Student: The target is a UspA domain-containing protein from Cyanobacteriota.

Target sequence: MTFHKIFVGLDDSELGHKVFAQALDLAVANKAEMMLFHAVVINQFGERGTAIPVDLAMNFELAEQAYQAQTVRIEKQLEQGRSLLSHYYSAAANQNIKAEYDCQTVEDAGHSICEFSQNWGADLIVLGRRGRTGLAEVMLGSVSNYVLHHTKGCVLVVQSH

Starting minibinder: MSPAERRARRRDFRRKYRIFRSLVLEARRRGLVTDEQAQDLLNRFVEVHGEDMPGFKPTLDPQ

The predicted pose of the binder on its target:
């Protein structure tokens, strides 16, 4: 099977380098073009996102302040994501691979990967497995699991050894 | 303002609205606001930020 358009879902995890390397090897072998994608999830709250004030209902100004903090966080994540993708883009360009990259805000990363890859015309989606602590360390992350169950195309899930 | 600039400003508002709405919906999920309070917050956001979207009606419904 020959792949022509390889869509690569990337994050800032340590596995991301392996995901990109596997996708690039396939792109070189198949003379495929690449889309390098990073999703910034806007509905992430708590330790990894913006804290929600207990008094939010009492004052729109508090809601506005929480919103502004979330906006700043998201804009920083977009900037960091574009910087990450530009490094991978340069690596693809050094191998004479036609590549694009896109870093977008989304409400759901799995759904968005399926939608954007289909709209771009991907015939292969390459993703990493999200590691977990304990016995479930080799389990699929929620994003890769969603994509495997909802796309009709080929999916490659890259794992660490 | 050009038509392309107007489209860009409306896209920007919709992105910002989704961010604010996600915050309000999570607050509701946590029991920090009632449905009425959540709707009032969305209405107020549109009043303050929605100049490029005349007639935009915020909703708590998933759409």
């Amino acid at each position: 099977m020959t792949f022509h358009k390889i869509f690569v879902g990337l994050d800032d995890s340590e596995l991301g380098h392996k995901v990109f390397a596997q996708a690039l090897d396939l792109a070189v072998a198949n003379k495929a073009e690449m889309m390098l994608f990073h999703a910034v999830v806007i509905n992430q709250f708590g330790e990894r996102g913006t804290a929600i004030p207990v008094d939010l209902a009492m004052n729109f100004e508090l809601a506005e302040q929480a919103y502004q903090a979330q906006t700043v966080r998201i804009e920083k994540q977009l900037e960091q994501g574009r910087s990450l993708l530009s490094h991978y883009y340069s690596a693809a360009a050094n191998q004479n691979i036609k590549a694009e990259y896109d870093c977008q805000t989304v409400e759901d990363a799995g759904h968005s990967i399926c939608e954007f890859s289909q709209n771009w015309g991907a015939d292969l989606i390459v993703l990493g497995r999200r590691g977990r602590t304990g016995l479930a360390e080799v389990m699929l992350g929620s994003v890769s699991n969603y994509v495997l169950h909802h796309t009709k195309g080929c999916v490659l899930v890259v794992q660490s050894h | 303002m050009s038509p392309a600039e107007r489209r860009a400003r409306r896209r920007d508002f919709r992105r910002k609205y989704r961010i604010f709405r996600s915050l309000v919906l999570e607050a509701r999920r946590r029991g920090l606001v009632t449905d009425e309070q959540a709707q009032d917050l969305l209405n107020r956001f549109v009043e303050v930020h929605g100049e490029d979207m005349p007639g935009f009606k915020p909703t708590l419904d998933p759409q």

Tutor: Every structure and outcome here comes from computational prediction, and none from measurement.

Student: The first design mutates the binder with Arg18His and Glu26His. Arg18 grazes target Ile42 and Glu107, while Glu26 rests against target Phe45 and Ile52.

Tutor: Predicted affinity falls, so the starting design remains the baseline. Both histidines keep the same partners, and the contacts don't explain the loss.

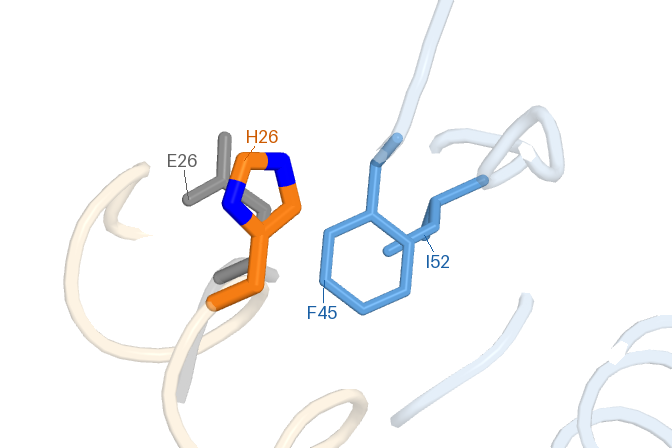
Glu26His beside target Phe45 and Ile52, with the old side chain gray, the new one orange and target residues blue. Only one of the repeated predictions is pictured each time, with dashes for its possible hydrogen bonds; the text counts only contacts that most of the models share.

Student: What about Lys16Gln, Leu32Met, Gln37Met and Leu41Ile? On the target, Lys16 meets Tyr67, Leu32 meets Ile52 and Val54, Gln37 meets Ala57, and Leu41 meets Leu56 and Phe60.

Tutor: Predicted affinity falls sharply. The first three keep their partners, and Gln16 adds a hydrogen bond to target Tyr67, but Ile41 hardly reaches the target. Branching near the backbone may suit that position poorly, though no mutation is isolated.

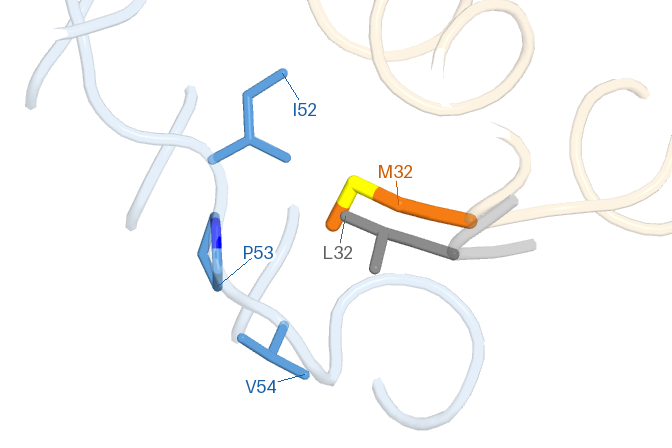
Leu32Met with target Ile52, Pro53 and Val54.

Student: Next come Phe20Leu, Leu23Phe, Val33Glu and Phe45Trp. Both binder phenylalanines touch target Phe60 and Tyr67, Leu23 touches target Phe45, Leu56 and Ala66, and Val33 touches target Ala57.

Tutor: There is a large fall in predicted affinity, and no reliable pose emerges. Resizing several hydrophobic side chains while adding a charge may spoil the fit.

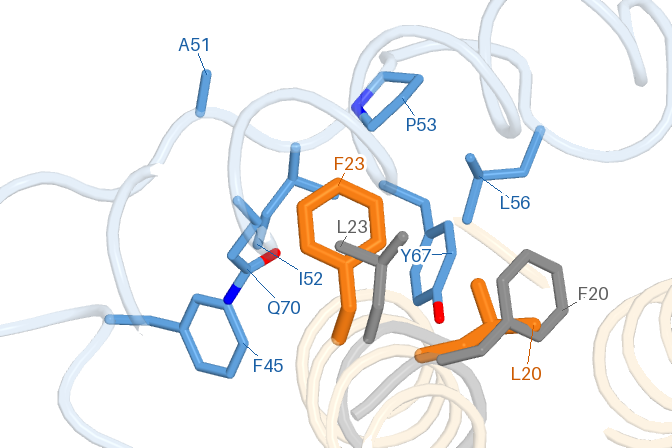
Leu23Phe and Phe20Leu amid target residues including Phe45, Leu56 and Tyr67.

Student: And Ile19Arg with Leu41Gln? Ile19, in the first helix, nestles among target Ile42, Tyr67, Gln70 and Ile74. Leu41, in the second, lies against target Leu56 and Phe60.

Tutor: Predicted affinity falls, and the binder docks differently. Arg19 meets target Phe60 and forms salt bridges with Glu61 and Glu64, while Gln41 hydrogen-bonds to target Tyr67. These polar contacts apparently don't repay the lost hydrophobic packing.

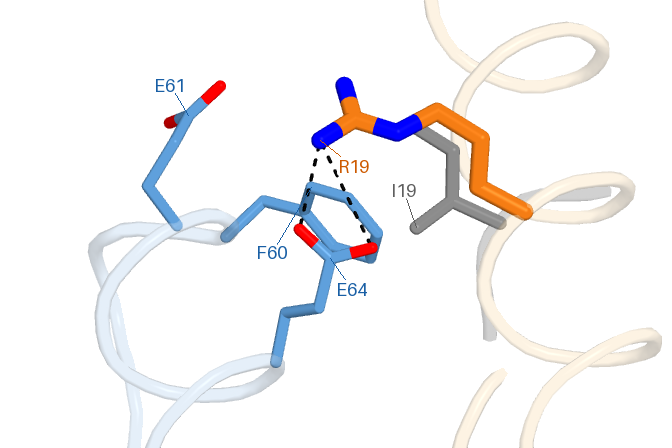
Ile19Arg near target Phe60, Glu61 and Glu64, with the old binder laid onto the new pose.

Student: Another design has Leu23Tyr, Leu32Ile, Val33Lys and Leu41Met. Together, the original residues cover a target surface including Phe45, Ile52, Leu56, Ala57 and Phe60.

Tutor: Predicted affinity falls steeply, with no trustworthy placement of the binder. A bulky tyrosine or charged lysine could be awkward on this nonpolar surface.

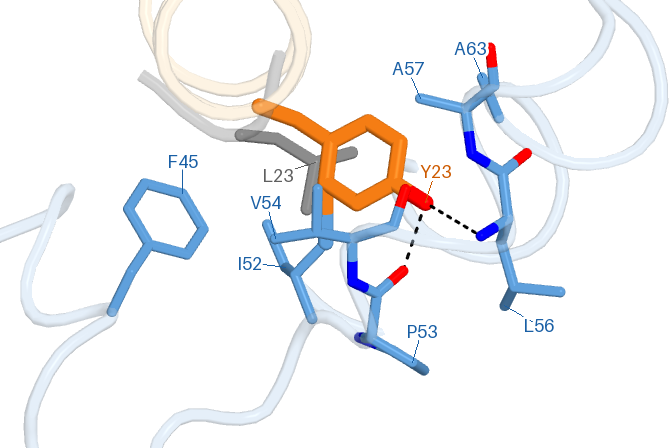
Leu23Tyr among target residues including Phe45, Ile52 and Leu56.

Student: How do Val33Met and Leu41Phe fare? Val33, in the binder's loop, touches target Ala57, and Leu41 touches target Leu56 and Phe60.

Tutor: Predicted affinity rises, and both mutations enter the baseline. Met33 stays on target Ala57, while Phe41 spreads across Ala57, Asn59, Phe60 and Ala63. Binder Arg15 gains a salt bridge to target Glu75 and binder Arg30 reaches target Ile52, although binder Leu32 and Gln37 lose their packing. The broad ring plausibly fills the space better, but Met33 may contribute too.

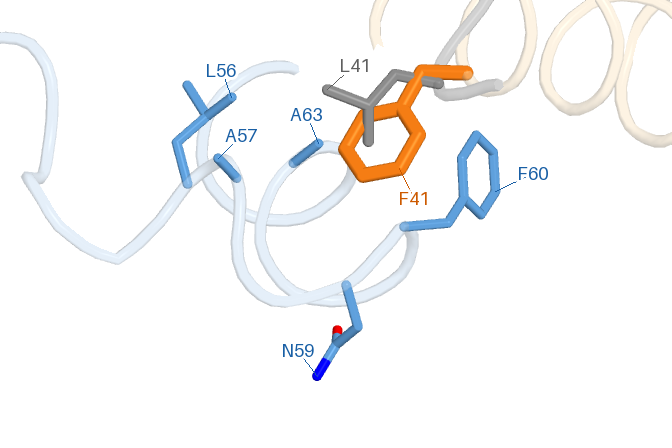
Leu41Phe with target Leu56, Ala57, Asn59, Phe60 and Ala63.

Student: Then Arg18Gly and Phe41Ala? Arg18 only brushes the target, whereas Phe41 covers that patch around target Phe60.

Tutor: Predicted affinity falls far below the baseline. Ala41 scarcely reaches target Phe60, and binder Phe45 loses its contact there too. Removing the ring probably leaves a gap, and glycine may also loosen the first helix.

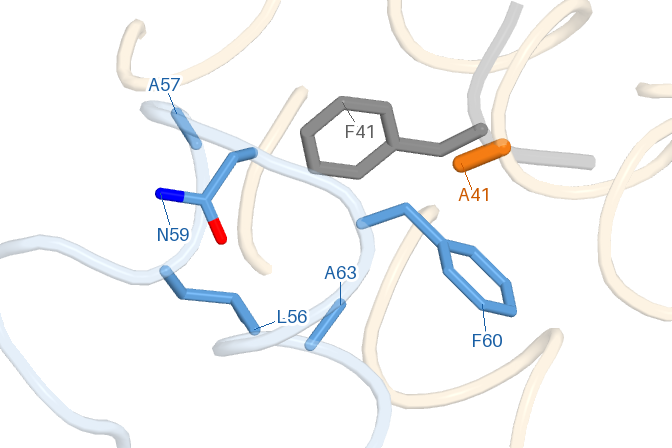
Phe41Ala with target Leu56, Ala57, Asn59, Phe60 and Ala63.

Student: Consider Lys16Arg, Ile19Ala, Ser22Asp and Met53Asp. Lys16 and Ile19 share target Tyr67, Ser22 hydrogen-bonds to the backbone of target Ile42, and Met53 has no lasting contact.

Tutor: The fall in predicted affinity is large, and the pose is uncertain. Alanine would remove much of Ile19's packing, and Asp22 would bring a charge close to the target's backbone; either might matter.

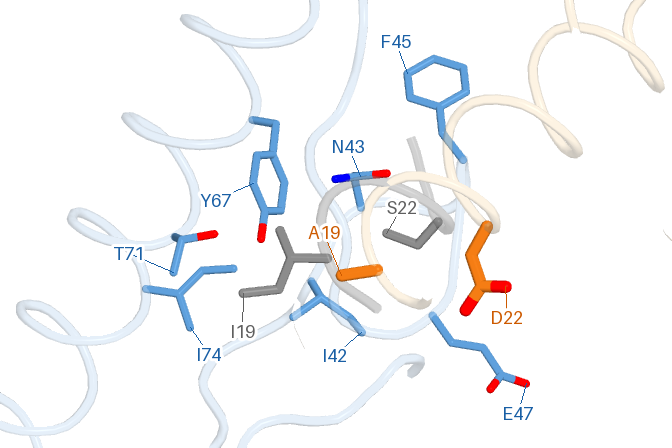
Ile19Ala and Ser22Asp near target residues including Ile42, Asn43, Tyr67 and Ile74.

Student: What of Arg11Ala and Val48Ile? Arg11 has no steady partner, and Val48 leans on target Phe60.

Tutor: Predicted affinity holds about level, so the baseline stays. Ala11 also lacks a partner and Ile48 still meets target Phe60, suggesting that both mutations are tolerated.

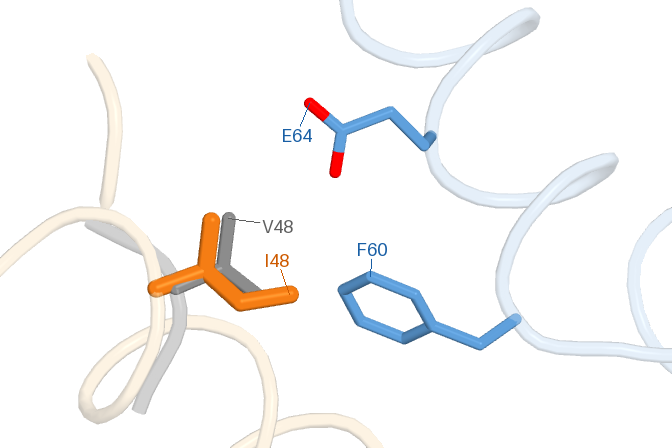
Val48Ile beside target Phe60 and Glu64.

Student: Now take Phe20Met, Arg30Leu, Arg44Ile and Val48Leu. Arg30 touches target Ile52, and the other three share target Phe60.

Tutor: Predicted affinity falls heavily. Without a dependable pose the cause is unclear, but changing three neighbors of target Phe60 may dismantle the packing around it.

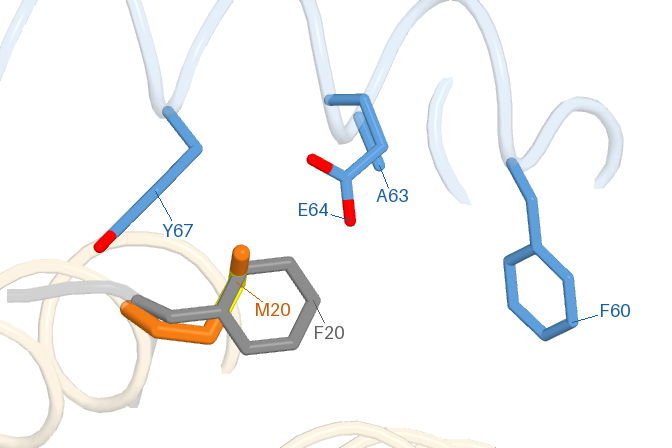
Phe20Met with target Phe60, Ala63, Glu64 and Tyr67.

Student: Suppose Phe20Met comes with Ser22Ala, Arg30Ser and Gln39Leu. Phe20 touches target Phe60, Ala63 and Tyr67, Ser22 bonds to target Ile42, Arg30 meets target Ile52, and Gln39 has no stable contact.

Tutor: Again predicted affinity falls sharply, with no convincing pose. Methionine may substitute poorly for a flat ring between two target aromatics, though losing the Ser22 hydroxyl or Arg30's reach could also count.

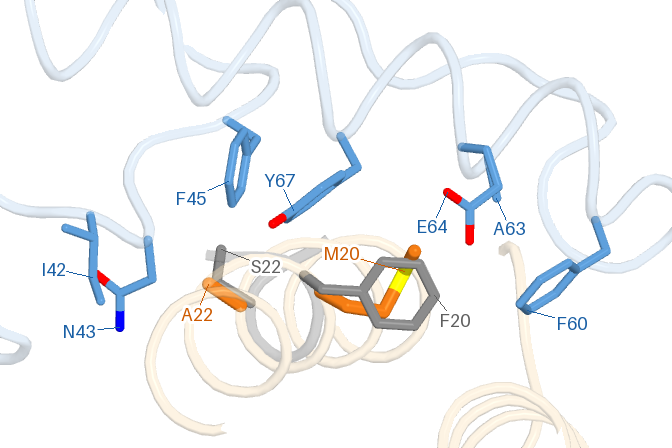
Phe20Met and Ser22Ala near target residues including Ile42, Phe60 and Tyr67.

Student: And Glu26Asp with Ala27Ser? Glu26 lies against target Phe45 and Ile52, and Ala27 just grazes target Leu56.

Tutor: Predicted affinity falls a long way. Asp26 only skims target Phe45 and Thr50, and Ser27 has no steady partner. Binder Arg30 loses target Ile52, while binder Phe45 and Val48 lose target Phe60. Aspartate keeps the charge, so glutamate's length may be what matters, although serine could also weaken the helix.

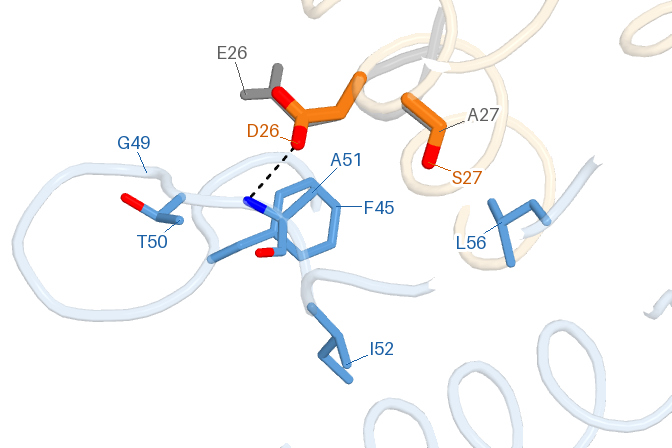
Glu26Asp and Ala27Ser near target residues including Phe45, Thr50, Ile52 and Leu56.

Student: Next are Ser22Gln, Leu23Val, Leu32Tyr and Phe45Pro. Ser22 and Leu23 touch target Phe45, Leu32 now only brushes the target, and the binder's own Phe45 touches target Phe60 and Tyr67.

Tutor: This brings a steep fall in predicted affinity and leaves the docking unresolved. Proline removes an aromatic ring and tends to break helices, making it one suspect among the four.

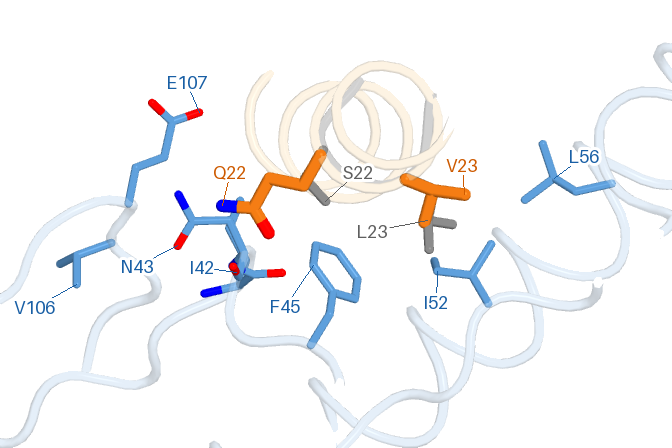
Leu23Val and Ser22Gln laid onto the earlier design's pose, near target residues including Ile42, Asn43 and Phe45.

Student: What happens with Phe20Leu, Ala27Val, Arg30Lys and Phe45Tyr? The phenylalanines share target Phe60 and Tyr67, Ala27 grazes target Leu56, and Arg30 meets target Ile52.

Tutor: Predicted affinity falls greatly, and the binder cannot be placed with confidence. Each mutation is fairly conservative, which suggests that shape matters as well as chemical class.

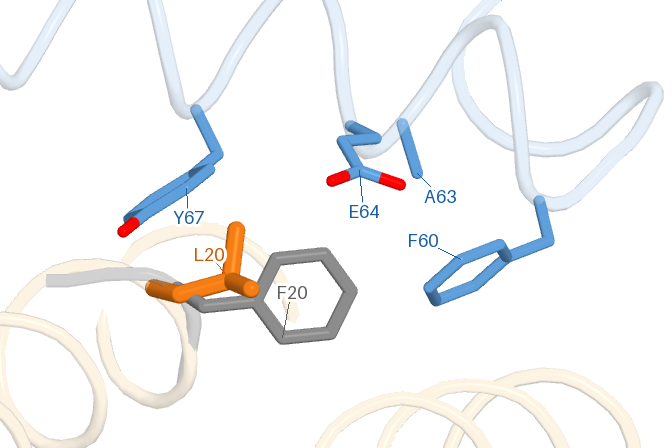
Phe20Leu laid onto the earlier design's pose, with target Phe60, Ala63, Glu64 and Tyr67.

Student: How about Leu23Ala and Phe45Leu? Leu23 now touches target Phe45, Ala66 and Tyr67, and binder Phe45 touches target Phe60 and Tyr67.

Tutor: Another large fall in predicted affinity follows, without a reliable pose. Shrinking both side chains probably leaves the target's aromatic rings poorly covered.

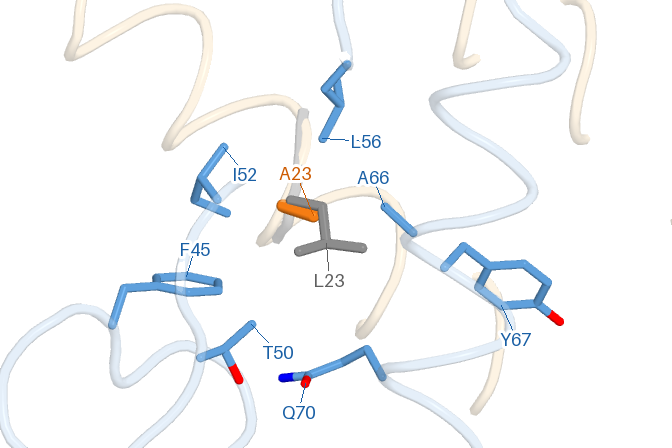
Leu23Ala laid onto the earlier design's pose, near target residues including Phe45, Ala66 and Tyr67.

Student: And Arg15Met, Lys16Arg, Thr34Ser and Val48Ile? Arg15 forms a salt bridge with target Glu75, Lys16 rests on target Tyr67, Thr34 has no lasting contact, and Val48 touches target Phe60.

Tutor: Predicted affinity rises, and all four join the baseline. Met15 settles against target Thr105. Arg16 lies on target Tyr67, hydrogen-bonds to it and takes over the Glu75 salt bridge. Ser34 still has no steady partner, and Ile48 keeps target Phe60. Arginine's reach to both partners is a plausible reason, especially as Val48Ile appears in an earlier neutral design, but no mutation is isolated.

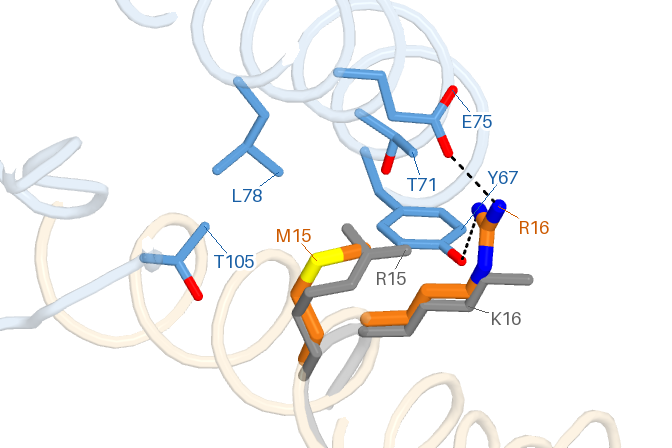
Lys16Arg and Arg15Met with target Tyr67, Thr71, Glu75, Leu78 and Thr105.

Student: Which design is best overall?

Tutor: That one, carrying Arg15Met, Lys16Arg, Val33Met, Thr34Ser, Leu41Phe and Val48Ile. Its predicted affinity is far above the starting design's, and its interface is modelled with confidence.

Final sequence: MSPAERRARRRDFRMRYRIFRSLVLEARRRGLMSDEQAQDFLNRFVEIHGEDMPGFKPTLDPQ

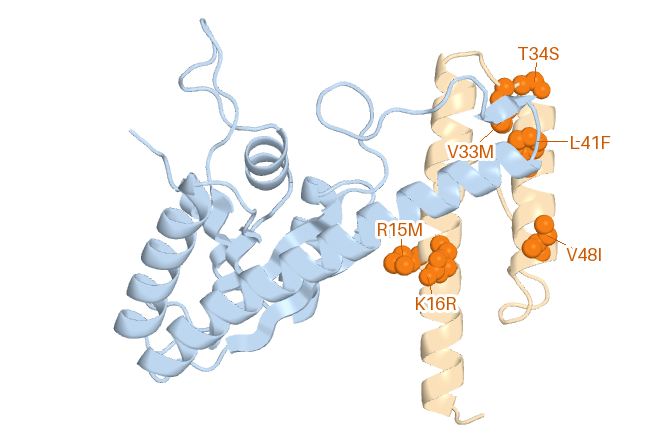
The whole final complex, with the target pale blue, the binder pale orange and side chains that differ from the start as orange spheres.

Student: So what does this target want from a binder?

Tutor: The predictions favor closely fitted hydrophobic packing around target Phe60 and Tyr67. On the binder, that means phenylalanines at 20, 41 and 45, aliphatic Ile19 and Leu23, and valine or isoleucine at 48. Around this core, they favor Met33 on target Ala57, a small Ser22, long Glu26 and Arg30 side chains reaching target Ile52, Arg16 linking target Tyr67 and Glu75, and the untested His49 hydrogen bond to target Glu64.

They disfavor designs that shrink or reshape the core, put charges at binder positions 19, 22 or 33, shorten Glu26, or place glycine or proline in the helices. Because the mutations come in groups, each single-position preference remains an inference.